The target is ribosome-binding factor A from an unclassified Spirochaetota bacterium.

Target sequence: MDYRTQKLEELIKEKLSLLLVKGLKDPRLLDSFITILDVKLARDGRSAKVIISVIGSEKEKSDAIRGFESARGFIQMKIGKELRVKYIPHLYFQLDDETEDRVRLVHRLIELERGEE

Starting nanobody, numbered sequentially along the chain like the target: QVQLQESGGGLVQAGGSLRLSCTYSGQTSSINGFGWFRQAPGKERETVATIKLDNGKTQYADAVKGRFTISRDNAKDTVYLEMNSLKPEDTAVYYCASIRSRGLDSSFLNWGQGTQVTVSS

Co-folded model of the target and the binder:
């Protein structure tokens, strides 16, 4: 486990989450309830997979992905400036429920039912 | 913590109307919105409607668009789901949830206990 990679993933997740709260203007991102669940950086640091969760119907989920893709350049520029890295990775946006979302949602619901958290 | 209490469920004939209420209390400062969700027997819980607190924007599942309306009365700390033109397919336990977002954390759902809605044919 590369500590430097993990720290960078956490910083990207943090900055993207903050940008989502107050830095993006696309209504598809602004009007939705969006969570950055995870960031997975490629070994060479040139790309990153961003796993997102969207609370809403299938339309809201699809619109969120389109919004992120439309804003990719802006997001990469803003995060690059804040992190002051040599290479800002190319961001690939993926819905949680495309592969793993159901497992994570079930886990969260189990925690709520048991009163944990 | 936030506490959520649903009410207003019951038995209604197809074509009828029902209004669900969700009263919330406790620590509400981090709440960004509310949602209504439903779960029919043998099916997964699904989103029905959401409302954002900061701009009042609402969103609806396609199956309920034009028939259901989510709203909030800030003075009464209550979220409503007005359900019109009800169908047997709307039969489910309906849950209210608060939706929170924190800077470093993802949005969280805090659930109410649920209220049964049964639509007879």
């Amino acid at each position: 486990m590369d500590y430097r990679t993990q720290k960078l993933e956490e910083l990207i997740k943090e900055k993207l989450s903050l940008l989502l709260v107050k830095g993006l203007k696309d209504p598809r991102l602004l009007d939705s309830f969006i969570t950055i669940l995870d960031v997975k950086l490629a070994r060479d640091g040139r790309s990153a997979k961003v796993i997102i969760s969207v609370i809403g119907s299938e339309k809201e989920k699809s619109d969120a992905i389109r919004g992120f893709e439309s804003a990719r350049g802006f997001i990469q520029m803003k995060i690059g400036k804040e992190l002051r890295v040599k290479y800002i990775p190319h961001l690939y946006f993926q819905l949680d429920d495309e592969t793993e979302d159901r497992v994570r949602l079930v886990h969260r619901l189990i925690e709520l039912e048991r009163g944990e958290e | 913590q936030v506490q959520l209490q649903e009410s207003g469920g019951g038995l209604v004939q197809a074509g009828g109307s029902l209004r669900l209420s969700c009263t919330y209390s406790g620590q509400t400062s981090s709440i960004n919105g509310f949602g209504w969700f439903r779960q029919a027997p043998g099916k997964e819980r699904e989103t029905v409607a959401t409302i954002k607190l900061d701009n009042g924007k609402t969103q609806y599942a396609d199956a309920v668009k034009g028939r259901f309306t989510i709203s909030r009365d800030n003075a009464k700390d209550t979220v409503y789901l007005e359900m019109n033109s009800l169908k047997p397919e709307d039969t489910a336990v309906y849950y209210c949830a608060s939706i929170r977002s924190r800077g470093l954390d993802s949005s969280f759902l805090n659930w109410g206990q649920g209220t049964q809605v049964t639509v007879s044919s």

Every structure and binding outcome here is a computed prediction, with no measurement behind it.

## Step 1: L104G + L109Y

Both substitutions sit in the binder's CDR3, where L104 rests against target E14 and L109 against target I55. Taken together, they appear to strongly disfavor predicted binding.

The variant has no reliable placement on the target, so there are no new contacts to read. Glycine removes a greasy side chain and loosens the loop, while tyrosine puts a bulky ring next to target I55. Either could be responsible.

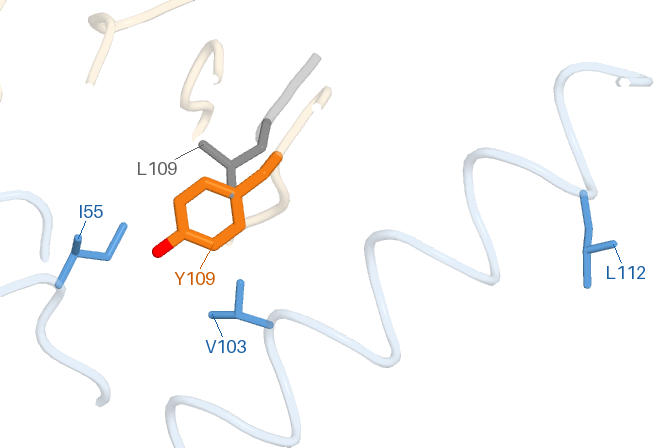
L109Y with target I55, V103 and L112, showing the old side chain in gray, the new one in orange and target residues in blue. The close-ups each come from a single predicted structure, whose polar contacts are dashed; the text goes by what most predictions agree on, which may be fewer bonds.

## Step 2: I99Y + F108E

In CDR3, I99 lies against target F33 and I55, while F108 has no lasting contact. Predicted engagement with these substitutions is sharply reduced relative to the parent sequence.

No convincing complex emerges. Tyrosine may be too large for the spot isoleucine fills, or the new glutamate may sit poorly near hydrophobic surface.

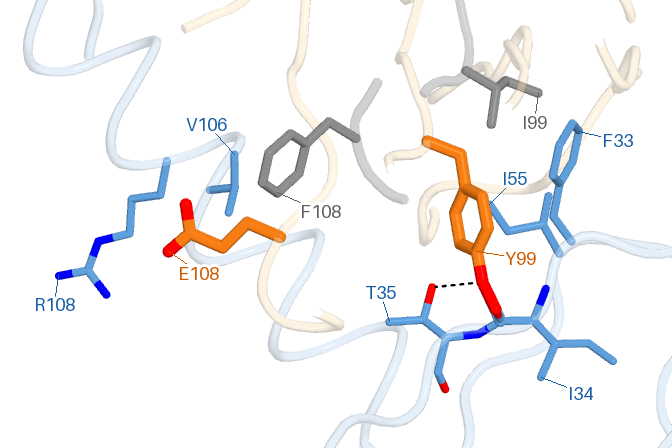
I99Y + F108E with target F33, I34, T35 and I55.

## Step 3: G33F + S106Y

The binder's G33, in CDR1, grazes target F33, and its S106, in CDR3, leans on target T35. With both replaced, predicted binding falls steeply.

The binder finds no dependable position. Two very small residues have become aromatic, so crowding is a plausible cause.

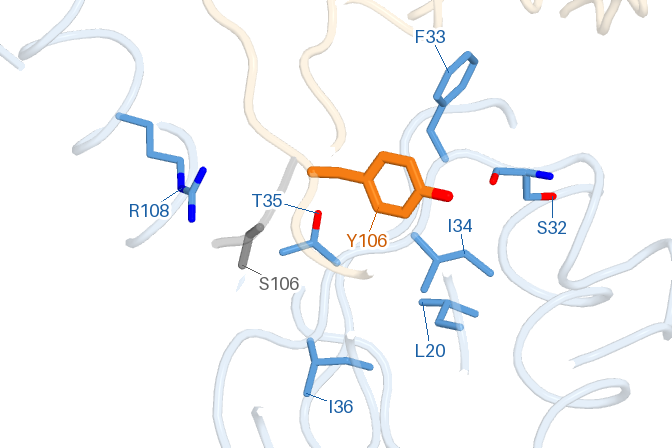
S106Y, overlaid on the parent's pose, with target F33, I34, T35 and I36.

## Step 4: N32R + D105Y + S106N

N32 in CDR1 only brushes target F33. In CDR3, D105 has no consistent partner and S106 touches target T35. The variant shows a gain in predicted affinity and becomes the parent sequence.

The binder repositions, bringing its Q1 against target E117. The new side chains make only light contacts: R32 with target F33, Y105 with target K13 and T35, and N106 with target S17, L20, V21, I34 and T35. Trading a charge for a ring may suit this partly hydrophobic surface, but no substitution can be credited individually.

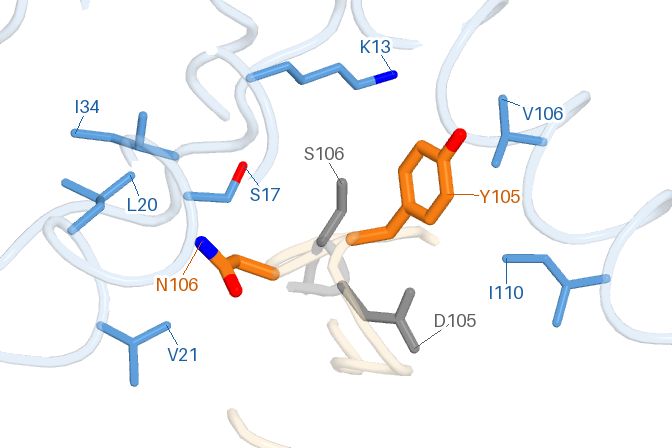
S106N + D105Y with target K13, S17, L20, V21 and I34.

## Step 5: R32Y + G33V + R102L

The binder's R32 and G33 both skim target F33, and R102 in CDR3 forms a salt bridge with target E116. The modelled interaction suffers badly with these three substitutions.

The complex is too uncertain to interpret. Leucine cannot keep the salt bridge, and valine adds a branched side chain where glycine had none, so either might contribute.

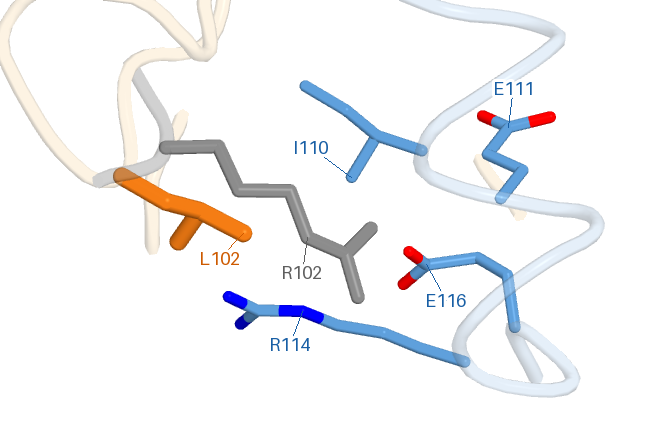
R102L, overlaid on the parent's pose, with target I110, E111, R114 and E116.

## Step 6: L109N

This step changes only the CDR3 leucine that lies against target I55. Taken on its own, L109N appears to strongly disfavor predicted binding.

No credible pose remains, and this time the loss belongs to one position. Asparagine is close to leucine in size but polar, which suggests that the site needs a hydrophobic side chain.

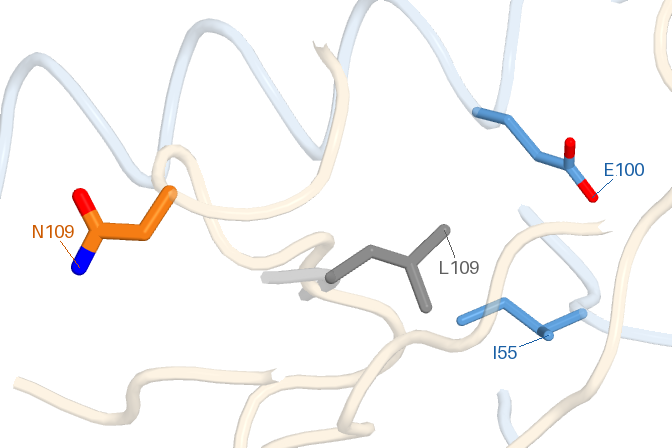
L109N, overlaid on the parent's pose, with target I55 and E100.

## Step 7: S107F

S107 in CDR3 touches target F33 and hydrogen-bonds to the backbone of target I34, while its own backbone bonds to target T35. Predicted engagement improves with S107F, and the variant becomes the parent sequence.

F107 keeps the backbone bond to target T35 and lies against target F33 and I34. As the binder resettles, Y105 gains contact with target V21 and Q1 leaves target E117. Covering more hydrophobic surface probably outweighs the hydrogen bond that serine gives up.

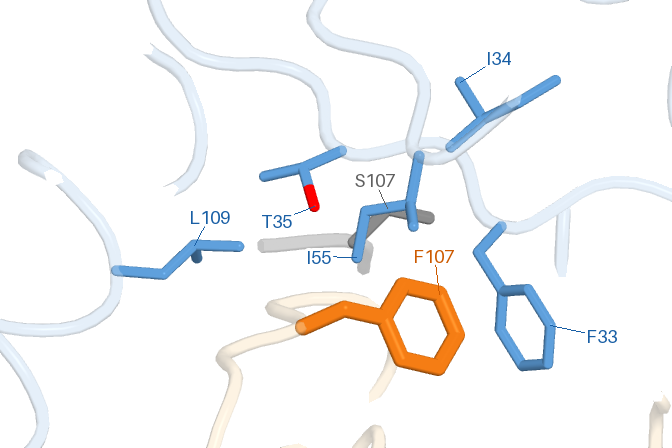
S107F with target F33, I34, T35, I55 and L109.

## Step 8: Y105P + F107S + F108A

Three CDR3 rings are replaced. Y105 touches target L20 and V21, F107 target F33, I34 and T35, and F108 target L109 and E113. With these substitutions in place, predicted binding falls a long way.

In the altered pose, P105 meets target L37 and the binder's T50 reaches target F33, but S107 and A108 hold on to nothing consistently. The loop has probably lost too much hydrophobic contact, and proline may also distort it.

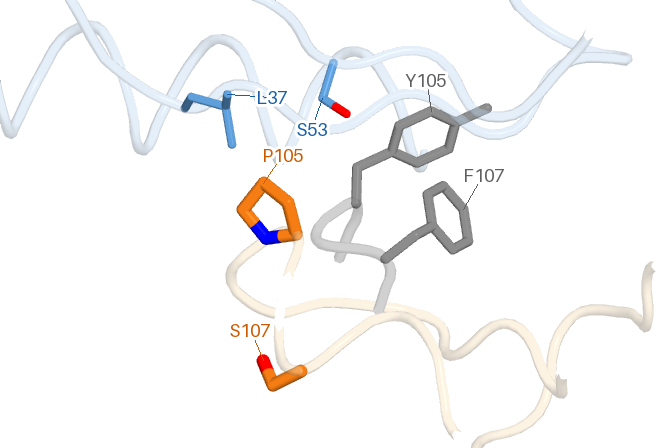
Y105P + F107S, with the old binder overlaid on the new pose, beside target L37 and S53.

## Step 9: R32H + L104A + F108G

The binder's R32 grazes target F33, its L104 now sits against target L18 and V21, and its F108 meets target L109 and E113. This variant shows a loss in predicted affinity.

The binder moves, and H32 makes the same faint contact as arginine, while A104 and G108 lose their partners. Trimming the two hydrophobic side chains is the likelier cause.

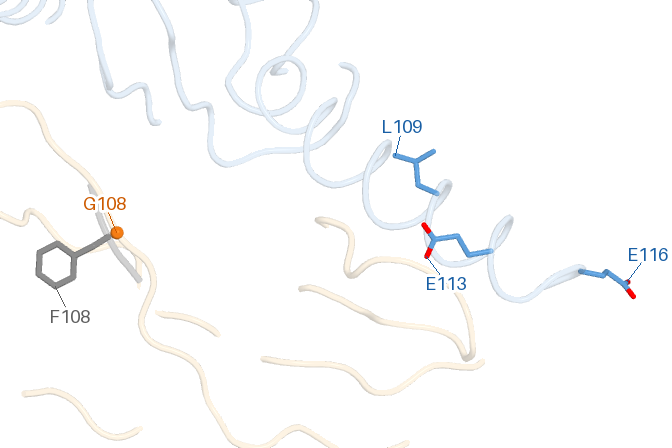
F108G with target L109, E113 and E116.

## Step 10: R32Q + I99E + Y105L

R32 lightly touches target F33, I99 rests on target F33 and I55, and Y105 lies against target L20 and V21. The predicted interaction suffers heavily.

The variant has no trustworthy pose. I99E is a natural suspect because it puts a charge against two hydrophobic residues, though the other substitutions are not excluded.

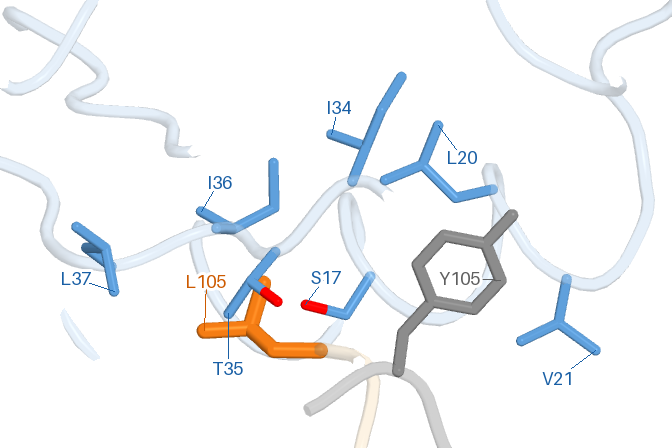
Y105L, overlaid on the parent's pose, with target S17, L20, V21 and L37.

## Step 11: K52R + F107S + F108A

K52 in CDR2 lies along target D31 and F33. F107 covers target F33 and I34, and F108 meets target L109 and E113. As a set, the substitutions appear to strongly disfavor predicted binding.

R52 keeps lysine's contacts and adds a hydrogen bond to the backbone of target S32. But in the changed pose S107 retains only the backbone bond to target T35, A108 disengages, and Y105 leaves target V21. As in step 8, removing both phenylalanines probably costs important packing.

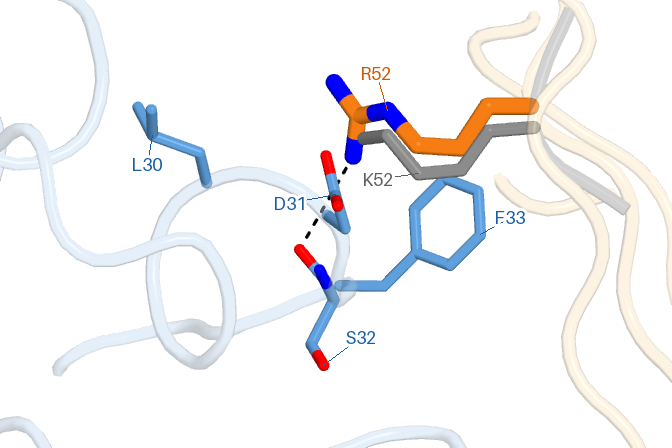
K52R with target L30, D31, S32 and F33.

## Step 12: G33P + I51V + F107W

The binder's G33 and its CDR2 residue I51 make glancing contact with target F33, while F107 sits against target F33 and I34. Predicted engagement is greatly reduced relative to the parent sequence.

No well-defined complex forms. Proline could strain CDR1, or tryptophan could overfill the space phenylalanine occupies. Each replacement of binder G33 has accompanied a large loss, though always alongside other changes.

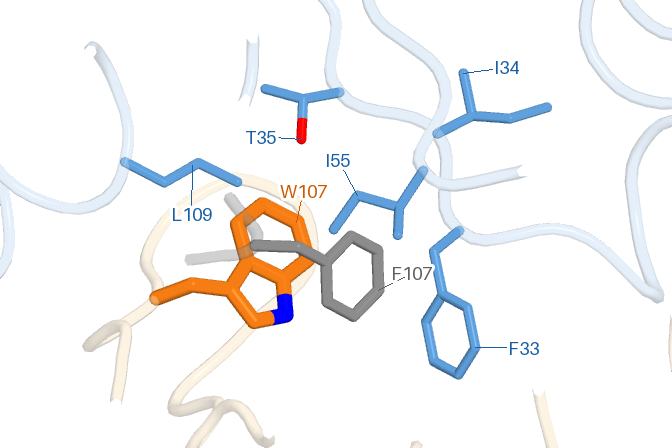
F107W, overlaid on the parent's pose, with target F33, I34, T35 and I55.

## Step 13: Q59H + L109F

Q59 in CDR2 hydrogen-bonds to target S32 and the backbone of target D31, and touches target E60. The binder's L109 contacts target I55 and V106. With both substitutions in place, predicted binding drops sharply.

H59 trades the bond to target S32 for one to target E60, and F109 keeps target I55 but loses target V106. As the binder moves, K52 and N55 gain hydrogen bonds to target L30 and D31, respectively. The contacts do not readily explain so large a loss, though leucine's shape may matter as well as its hydrophobicity.

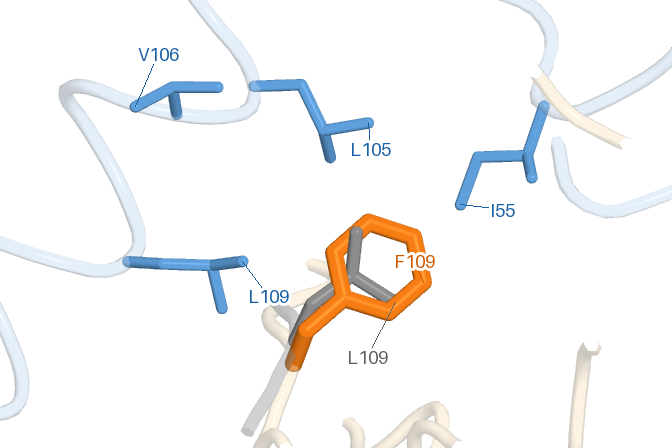
L109F with target I55, L105, V106 and L109.

## Step 14: K57S + Q59M + F108R

In CDR2, K57 leans on target D31 and Q59 bonds to target D31 and S32. In CDR3, F108 touches target L109 and E113. The variant shows a large loss in predicted affinity.

S57 and R108 find no stable partners, and M59 keeps only the contact with target E60. A new bond from K52 to the backbone of target L30 apparently cannot offset the lost polar and hydrophobic contacts.

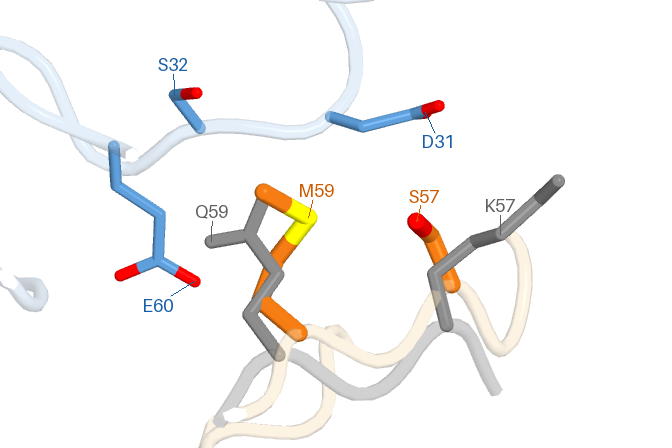
Q59M + K57S with target D31, S32 and E60.

## Step 15: R32Y + I51V

The binder's R32 and I51 each just reach target F33. With these substitutions the modelled interaction is essentially unaffected, and the parent sequence stays.

Y32 and V51 are as peripheral as the residues they replace. This tolerance suggests that the losses in steps 5 and 12 came from the other substitutions made there.

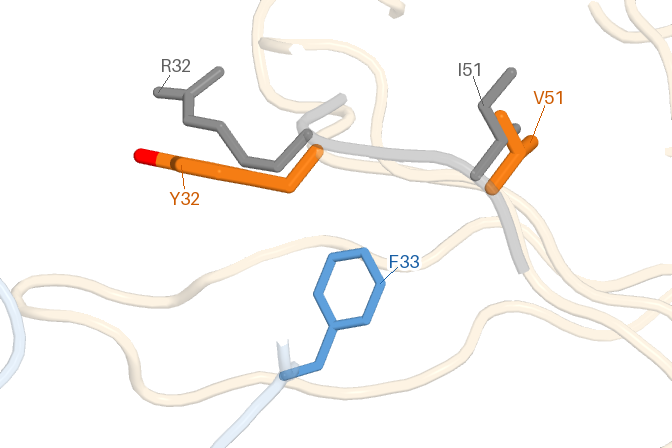
R32Y + I51V with target F33.

## Step 16: R102Q + F107A + N110R

In this parent, CDR3 residues R102 and N110 have no persistent contacts, while F107 covers target F33 and I34. Together, the substitutions appear to disfavor predicted binding.

The binder settles differently. Q102 touches target E116, R110 forms a salt bridge with target E113, and F108 reaches target L112. A107 meets target F33 and I55 and keeps the backbone bond to target T35, but Y105 leaves target V21. The added contacts may not make up for the missing ring.

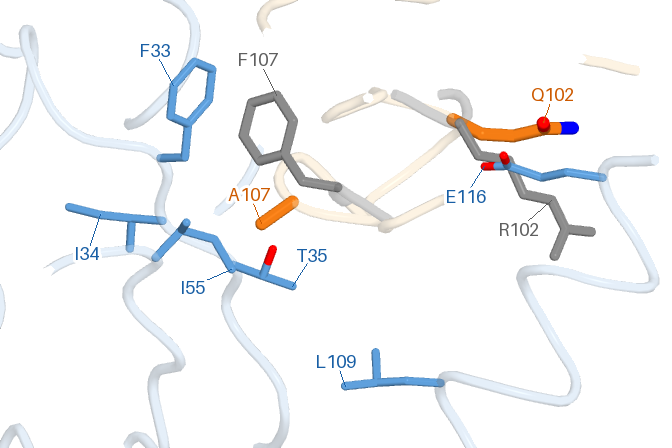
F107A + R102Q with target F33, I34, T35, I55 and E116.

## Step 17: L104Y

L104 in CDR3 rests on target L18 and V21. Predicted engagement with L104Y is comparable to that of the parent sequence, which is retained.

Y104 only skims target S17 and L18. Its contacts look lighter than leucine's, yet there is no evident cost.

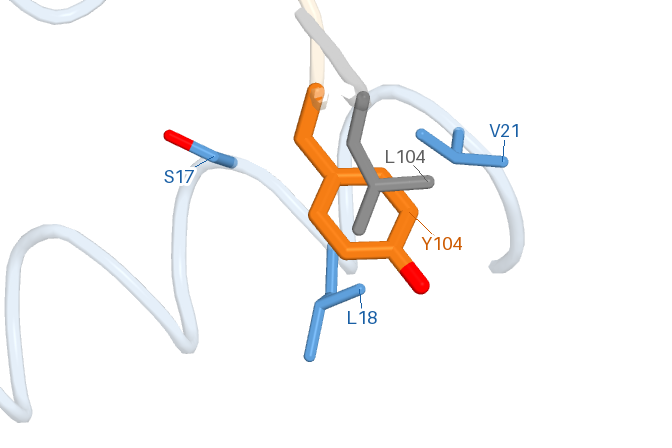
L104Y with target S17, L18 and V21.

## Step 18: L104Y + F108I

L104, against target L18 and V21, is replaced along with F108, which touches target L109 and E113. With this pair in place, predicted binding rises, and both substitutions are kept.

The interface rearranges. Y104 now lies against target S17, L18 and V21, and I108 against target I55. F107 leaves target F33 and I34 for target L109, I110 and E113, while Y105 leaves target V21. The binder's S30 gains a hydrogen bond to target E113, and its framework D62 and K65 approach target K59, the latter bringing like charges together.

Since L104Y alone is neutral, F108I makes the difference in this background, perhaps because a smaller, branched side chain lets the loop reseat. Whether it needs Y104 is untested.

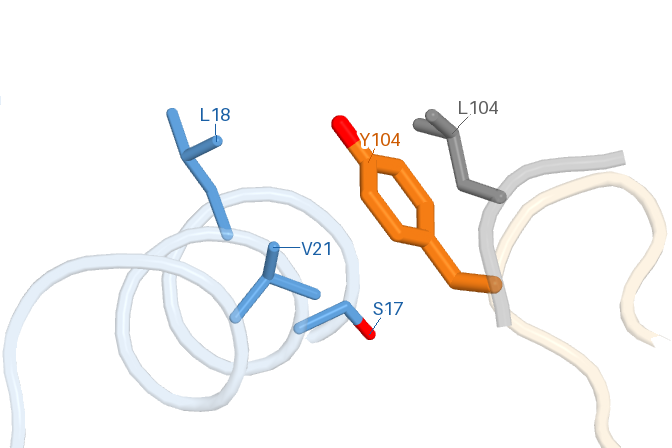
L104Y, with the old binder overlaid on the new pose, beside target S17, L18 and V21.

## What the predictions favor

The step 18 variant is the best overall, with a confidently modelled interface and far better predicted binding than the start. It carries N32R + L104Y + D105Y + S106N + S107F + F108I.

Final sequence: QVQLQESGGGLVQAGGSLRLSCTYSGQTSSIRGFGWFRQAPGKERETVATIKLDNGKTQYADAVKGRFTISRDNAKDTVYLEMNSLKPEDTAVYYCASIRSRGYYNFILNWGQGTQVTVSS

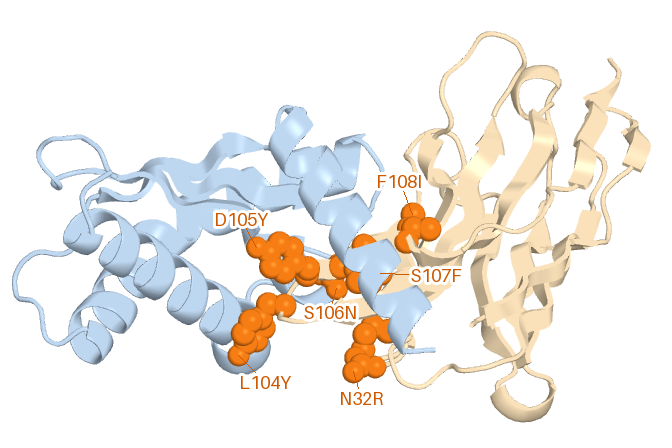
The final complex, with the target in pale blue, the binder in pale orange and side chains that differ from the start as orange spheres.

The predictions favor a largely hydrophobic CDR3. Aliphatic I99 and I108 cover target I55, with I99 also on target F33. Binder L109 finishes against target I110, E113 and R114, and no replacement tried there is tolerated, although only asparagine is tested alone. Phenylalanine beats serine at binder position 107. Position 104 accepts leucine or tyrosine against target L18 and V21, while Y105 reaches target K13, T35, L37, L105 and L109.

Polar contacts surround this core. The binder's N106 hydrogen-bonds to target I34 and T35, and its R100 and R102 supply positive charge for target E113, E116 and E117. In CDR2, K52, K57 and Q59 meet the target around D31. Binder positions 32 and 51 look more forgiving.

Mostly on the evidence of combined substitutions, the predictions argue against replacing binder G33 or I99, putting polar or aromatic residues at binder position 109, putting charged or tiny ones at 108, or shrinking F107. Extra hydrogen bonds and salt bridges do not rescue the variants that give up this hydrophobic packing.